# Nanobody recognition of an NADP-dependent 3-hydroxy acid dehydrogenase

The target was an NADP-dependent 3-hydroxy acid dehydrogenase from Actinomycetes. The site combined its N-terminus and a nearby loop with the end of a later helix and the loop following it. All structures and binding effects described here were predicted by computation, and none was measured.

Target sequence: MTDGWVVVTGASSGIGQAVAKRFLDNGHRVALLARRAERFAGLANDFGTDRVRTLAVDVRDRSAVESAFDALDEIGVLVNNAGLSLGLGPLDEGDPDAWRTMLDTNVAGLLTCTHAVLPRMRKAEAGHVINIGSLAAEYAFYGGNVYAATKAFVHHLSANLRADIQGSGIRVTCVAPGMVRSEFALVRFGGDQDKADALYKGINPLTPGDVADAVLWAYGTPAHVNVNYVELMSVDQPFGLALSRGTQERNTQ

Starting nanobody: QVQLQESGGGLVQAGGSLRLSCAASERFSGRIVVGWFRQGPGKEREFAAAIYWISGITYYADSVKGRFTISRDNDKNTVYLQMNSLKPDDTAVYYCAAARDRANKSVENPNNYEYWGQGTQVTVSS

Residues are numbered sequentially along each chain, without an antibody numbering scheme. Initially, the nanobody's CDR1 lay between target Met1, Asp3 and Tyr219, CDR2 rested against target Tyr219, Gly220 and Pro222, and CDR3 reached target Pro222 to His224, Ala126 and the N-terminus. This sequence was the first working design, and each variant was compared with the working design of the moment.

## Leucine at 30 and 55, aspartate at 109

Leucine in place of Gly30 (CDR1), leucine in place of Ser55 (CDR2) and aspartate in place of Asn109 (CDR3) were together expected to enhance affinity. Gly30 had only grazed the target, whereas Leu30 lay against target Asn26, His28 and Tyr219 and hydrogen-bonded through its backbone to target Asp3. Ser55 had brushed target Gly220, while Leu55 covered Trp217, Gly220 and Thr221. Position 109 made no lasting contact either way, and binder Ala103 lost touch with target His224.

The leucines plausibly buried surface that smaller residues had left open, although neither was tested alone. This variant became the working design.

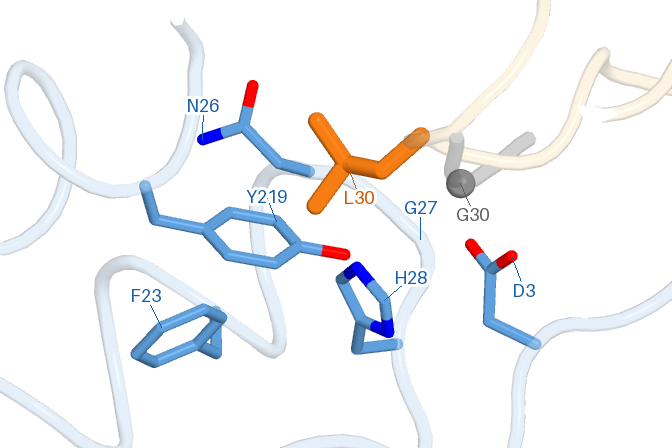
Leucine in place of binder Gly30 near target Asp3, Asn26, His28 and Tyr219, with the old residue gray, the new one orange and the target blue. Here and below, any dashes link polar atoms that lie close in one sampled model; a bond that most other predictions lack is treated as absent in the text.

## Lysine at 27, threonine at 54, histidine at 101

A variant with lysine in place of Arg27 (CDR1), threonine in place of Ile54 (CDR2) and histidine in place of Asp101 (CDR3) scored far below the working design. No reliable complex emerged, so only the old contacts offered clues. Arg27 had been peripheral, but Ile54 had rested on target Tyr219 and Gly220. Asp101 had fitted against target Pro222 and Ala223, hydrogen-bonding to the latter's backbone. Either threonine's smaller nonpolar surface or histidine's bulk could have disturbed that fit.

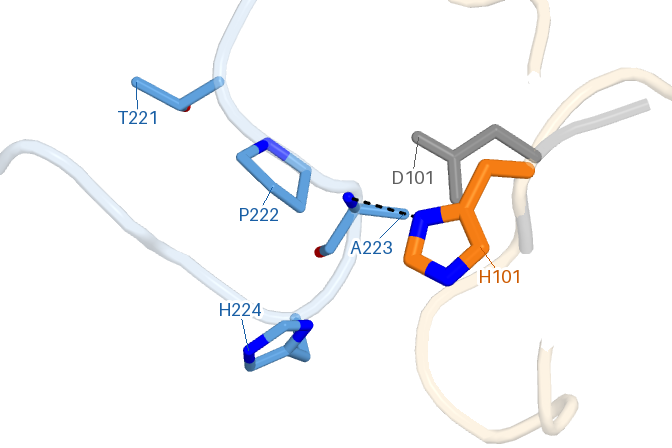
Histidine in place of binder Asp101, beside target Thr221 to His224.

## Glycine at 30, asparagine at 31

Glycine in place of Leu30 with asparagine in place of Arg31, both in CDR1, was predicted to be neutral. Gly30 gave up leucine's close contacts. Arg31 had leaned on target Tyr219 and hydrogen-bonded to the backbone of Tyr219 and Thr221, but sat near the like charge of target Arg171. Asn31 kept the Tyr219 interactions, lost the Thr221 bond and the charge pairing, and bonded through its backbone to target Asp3 and Tyr219. Binder Ser29 also gained contacts with target Met1 and Gly27. Gains and losses may have cancelled, and the working design was retained.

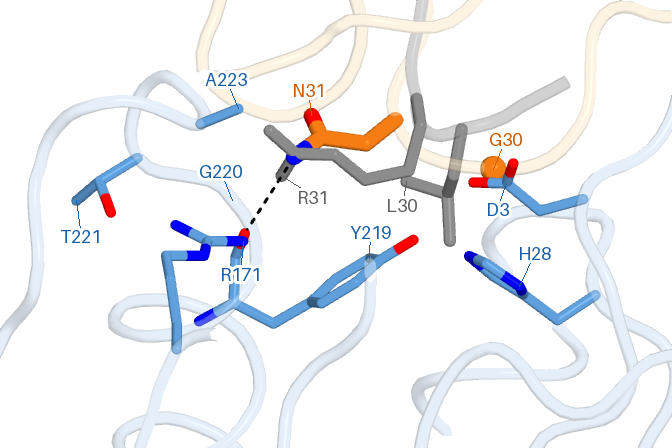
Asparagine in place of binder Arg31 and glycine in place of Leu30, near target Asp3, His28, Arg171 and Tyr219.

## Proline at 107, serine at 111

Proline in place of Val107 and serine in place of Asn111, both in CDR3, were computed to be favorable as a pair. Neither position held a steady target contact before or after. Elsewhere, binder Leu30 settled against target Asp3 and Gly27, while binder Arg100 lost a hydrogen bond to the backbone of target Thr2. These shifts did not clearly explain the gain, though proline may have stiffened the loop. Both mutations were carried forward.

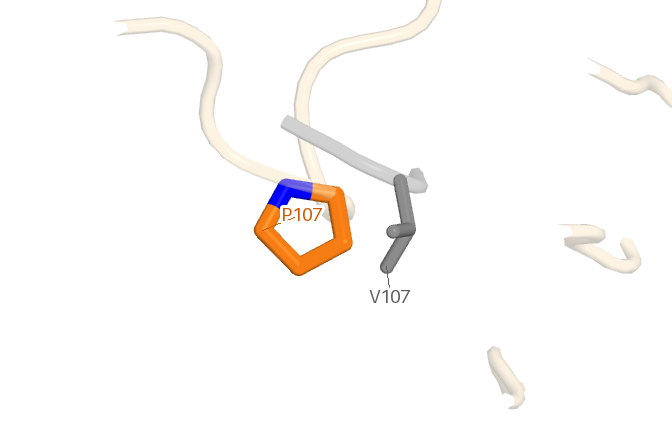
Proline in place of binder Val107, with no target residue near enough to be shown.

## Arginine at 30, tyrosine at 102

Arginine in place of Leu30, combined with tyrosine in place of Arg102 in CDR3, was expected to reduce affinity sharply. The variant could not be placed convincingly on the target. Leu30 had nestled against target Asp3, Gly27 and His28, while Arg102 had touched target Ala126 and hydrogen-bonded to the backbone of Ala124. Arginine may have been too long for the first niche, or tyrosine unable to reproduce the second arrangement.

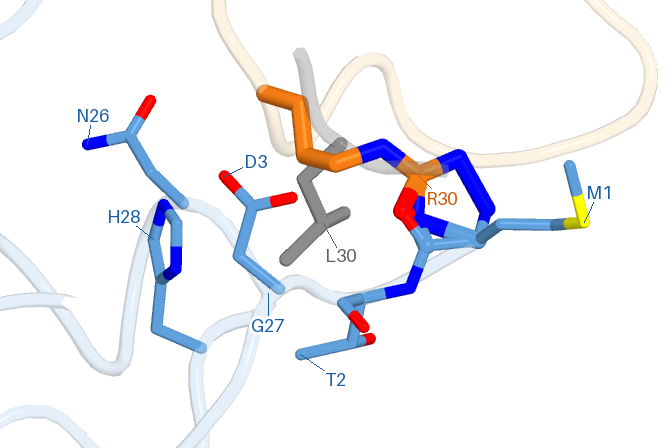
Arginine in place of binder Leu30, near target Met1 to Asp3 and Asn26 to His28.

## Glycine at 30, asparagine at 31, proline at 103

Glycine in place of Leu30, asparagine in place of Arg31 and proline in place of Ala103 (CDR3) were predicted to be strongly deleterious. Gly30 again made only glancing contact, and Asn31 held target Tyr219 and Asp3 but not Thr221. Pro103 kept alanine's contact with target Ala223 and added Gly169. Despite new contacts with target Met1 and Gly27, binder Ser29 lost its bond to target Asp3, and binder Asp101 slipped off target Pro222.

Because the CDR1 pair had earlier scored level, suspicion fell on proline's backbone constraint, although the working design had since changed.

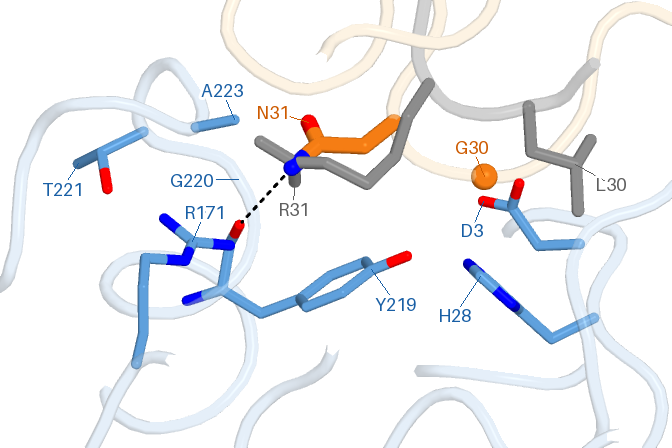
Asparagine in place of binder Arg31 and glycine in place of Leu30, with target Asp3, His28 and Tyr219 to Thr221.

## Valine at 31, methionine at 52, tyrosine at 101

With valine in place of Arg31, methionine in place of Tyr52 (CDR2) and tyrosine in place of Asp101, the variant scored far below the working design. Its binding mode was unresolved. Valine's side chain could not donate arginine's hydrogen bonds, and the other mutations replaced two residues that had rested on target Pro222. Any of the three could have been responsible.

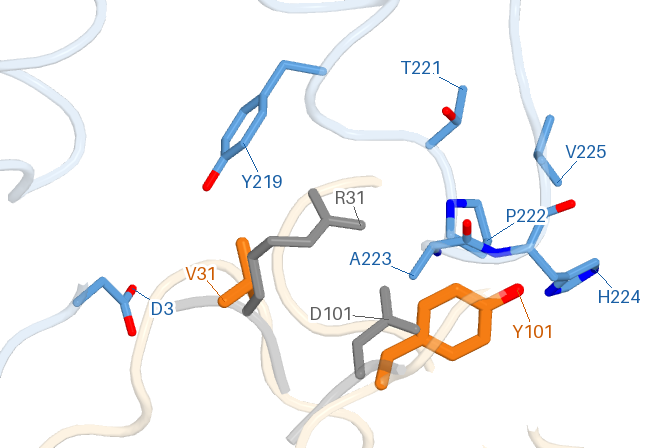
Valine in place of binder Arg31 and tyrosine in place of Asp101, laid onto the working design's pose near target Asp3, Tyr219 and Thr221 to Val225.

## Tyrosine at 31, phenylalanine at 55

Tyrosine in place of Arg31 and phenylalanine in place of Leu55 were expected to hurt considerably. No dependable pose was found. Arg31 and Leu55 had both engaged the target's helix end, between Trp217 and Thr221, where rigid rings may have fitted less readily than flexible or branched chains.

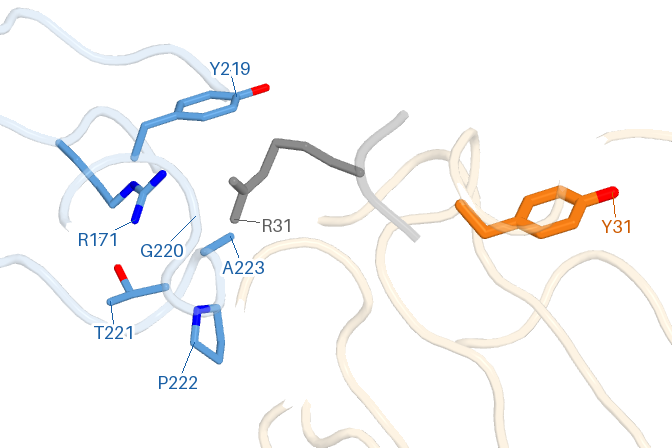
Tyrosine in place of binder Arg31, laid onto the working design's pose beside target Arg171 and Tyr219 to Ala223.

## Isoleucine at 28, tryptophan at 55

Isoleucine in place of Phe28 (CDR1) together with tryptophan in place of Leu55 was computed to be highly unfavorable. The modelled complex was too uncertain to interpret. Phe28 had touched target Met1 and may also have supported its own loop. Tryptophan might have overfilled leucine's space beside target Trp217, though neither ring at position 55 was tested alone.

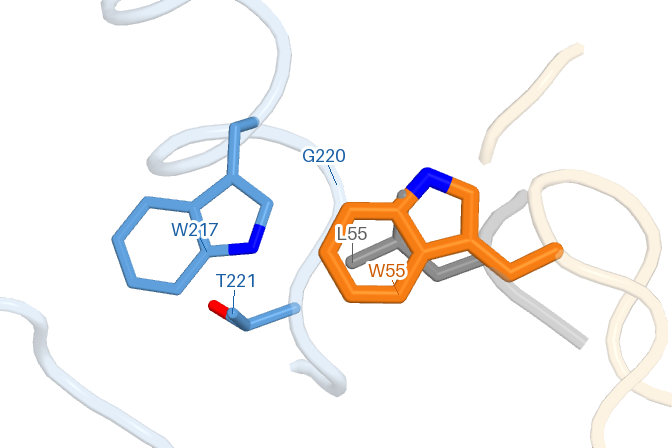
Tryptophan in place of binder Leu55, beside target Trp217, Gly220 and Thr221.

## Alanine at 29, isoleucine at 101

A steep fall in affinity was predicted for alanine in place of Ser29 (CDR1) with isoleucine in place of Asp101. No credible docking resulted. Ser29 had hydrogen-bonded to target Asp3, and Asp101 to the backbone of target Ala223. Neither nonpolar side chain could form such a bond, which plausibly accounted for the loss.

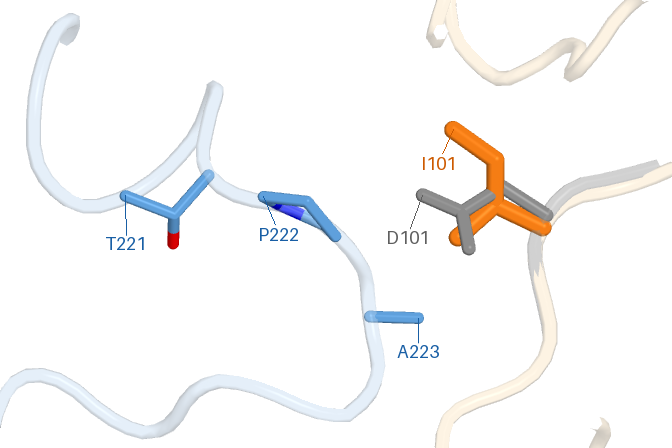
Isoleucine in place of binder Asp101, laid onto the working design's pose next to target Thr221, Pro222 and Ala223.

## Asparagine at 30, tryptophan at 57

Asparagine in place of Leu30 and tryptophan in place of Ile57 (CDR2) were predicted to be beneficial. Asn30 preserved the backbone bond to target Asp3 and the contact with His28, adding hydrogen bonds to Asp3 and the Gly27 backbone. Ile57 had touched only target Pro222, whereas Trp57 spread across Thr221, Pro222 and Val225.

An amide seemed suited to the polar niche and a broad ring to the largely nonpolar patch, but their contributions were not separated. This variant became the working design.

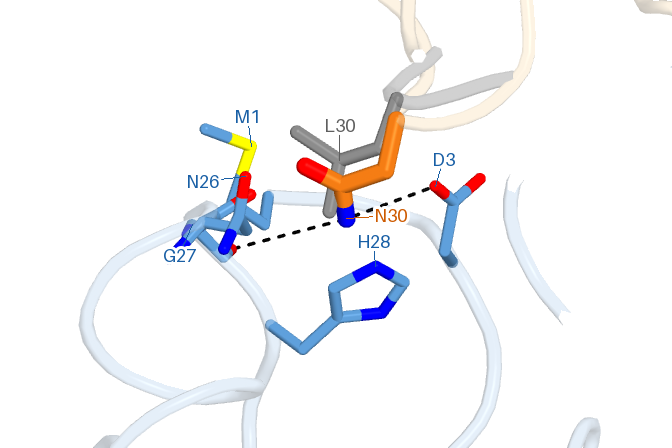
Asparagine in place of binder Leu30, near target Asp3, Gly27 and His28.

## Glycine at 30, asparagine at 31, arginine at 103

Glycine in place of Asn30, asparagine in place of Arg31 and arginine in place of Ala103 scored far below the working design. Gly30 exchanged asparagine's network for a backbone bond to target His28. Asn31 bonded to target Asp3 and Tyr219 but no longer to Thr221. Arg103 left target Ala223 for Gly167, Gly169 and His224.

Although the binder gained contacts with target Met1 and Gly27, its Ser29, Trp57 and Arg102 lost their holds on target Asp3, Thr221 and Ala124, respectively. The new contacts apparently did not repay those displaced.

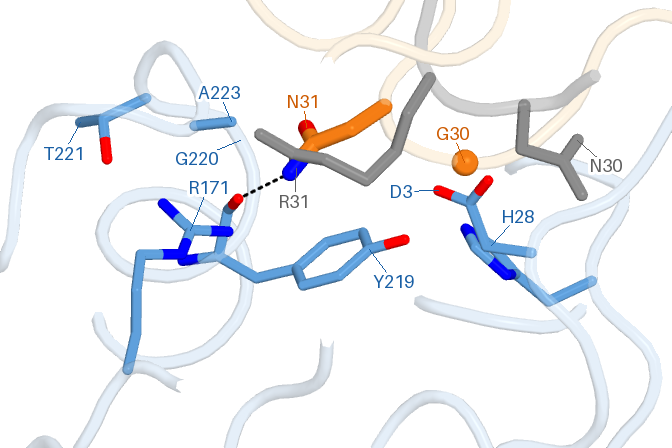
Asparagine in place of binder Arg31 and glycine in place of Asn30, near target Asp3, His28, Arg171 and Tyr219.

## Glycine at 29, tyrosine at 31

Glycine in place of Ser29 with tyrosine in place of Arg31 was expected to reduce affinity greatly. The variant had no well-defined position on the target. It lacked the hydroxyl that had bonded to target Asp3 and the guanidinium suited to the backbone at target Tyr219 and Thr221, so CDR1 may have lost its grip on both sides.

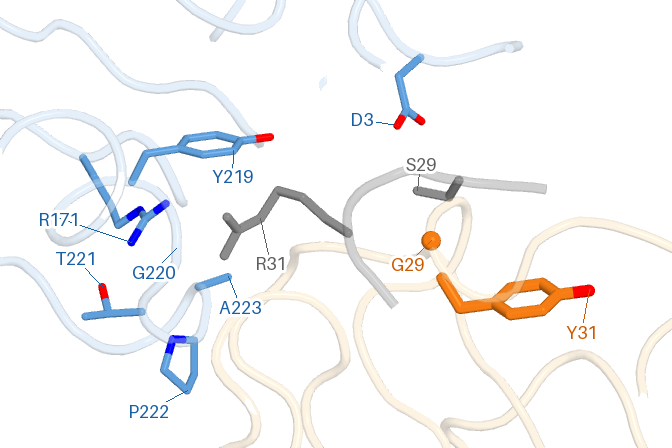
Tyrosine in place of binder Arg31 and glycine in place of Ser29, laid onto the working design's pose near target Asp3, Arg171 and Tyr219 to Ala223.

## Leucine at 31, phenylalanine at 101

Leucine in place of Arg31 and phenylalanine in place of Asp101 were computed to be very unfavorable. No trustworthy complex was obtained. Both original residues had hydrogen-bonded to the target backbone between Tyr219 and Ala223, and hydrophobic replacements would probably have left those groups unpaired.

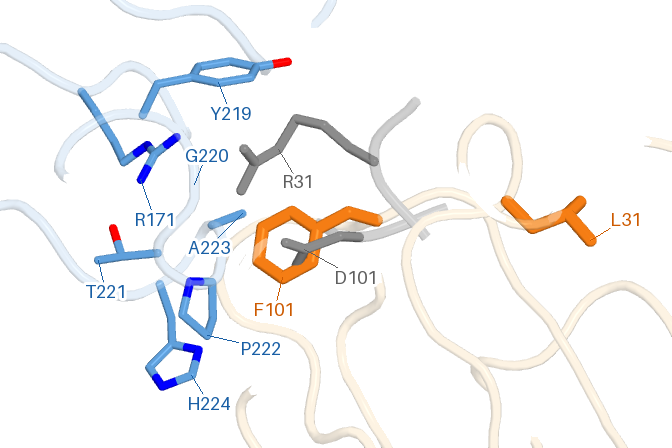
Phenylalanine in place of binder Asp101 and leucine in place of Arg31, laid onto the working design's pose beside target Arg171 and Tyr219 to His224.

## The final design and the target's preferences

The best design carried Asn30, Leu55, Trp57, Pro107, Asp109 and Ser111. It scored far above the starting nanobody, and its interface was predicted with confidence.

Final nanobody: QVQLQESGGGLVQAGGSLRLSCAASERFSNRIVVGWFRQGPGKEREFAAAIYWILGWTYYADSVKGRFTISRDNDKNTVYLQMNSLKPDDTAVYYCAAARDRANKSPEDPSNYEYWGQGTQVTVSS

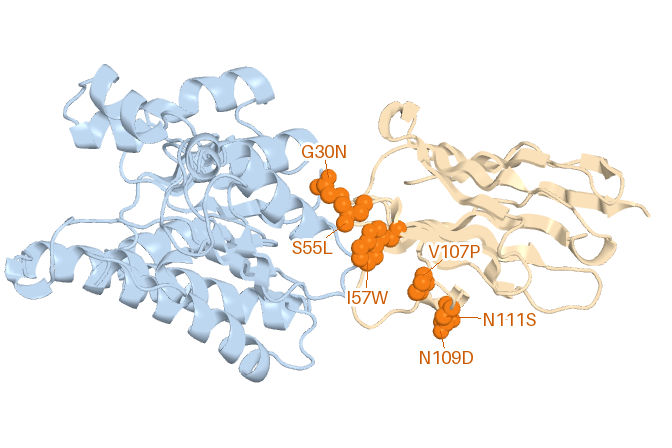
The final complex, with the target pale blue, the binder pale orange and side chains differing from the start shown as orange spheres.

The predictions favored small polar residues toward target Asp3 and Gly27, supplied by binder Ser29 and Asn30. They favored nonpolar and aromatic cover over target Trp217, Gly220 to Pro222 and Val225, supplied by binder Tyr52, Ile54, Leu55 and Trp57. They also favored hydrogen-bond partners for exposed target backbone: binder Arg31 for Tyr219 and Thr221, Asp101 for Ala223, and Arg102 for Ala124. Asparagine was tolerated at binder position 31 in one of its combinations.

Because mutations always came in groups, the warnings remained inferences. The predictions argued against hydrophobic or aromatic residues at binder position 31, replacing Asp101, removing the Ser29 hydroxyl, placing a ring at 55, and exchanging the compact Ala103 for proline or arginine.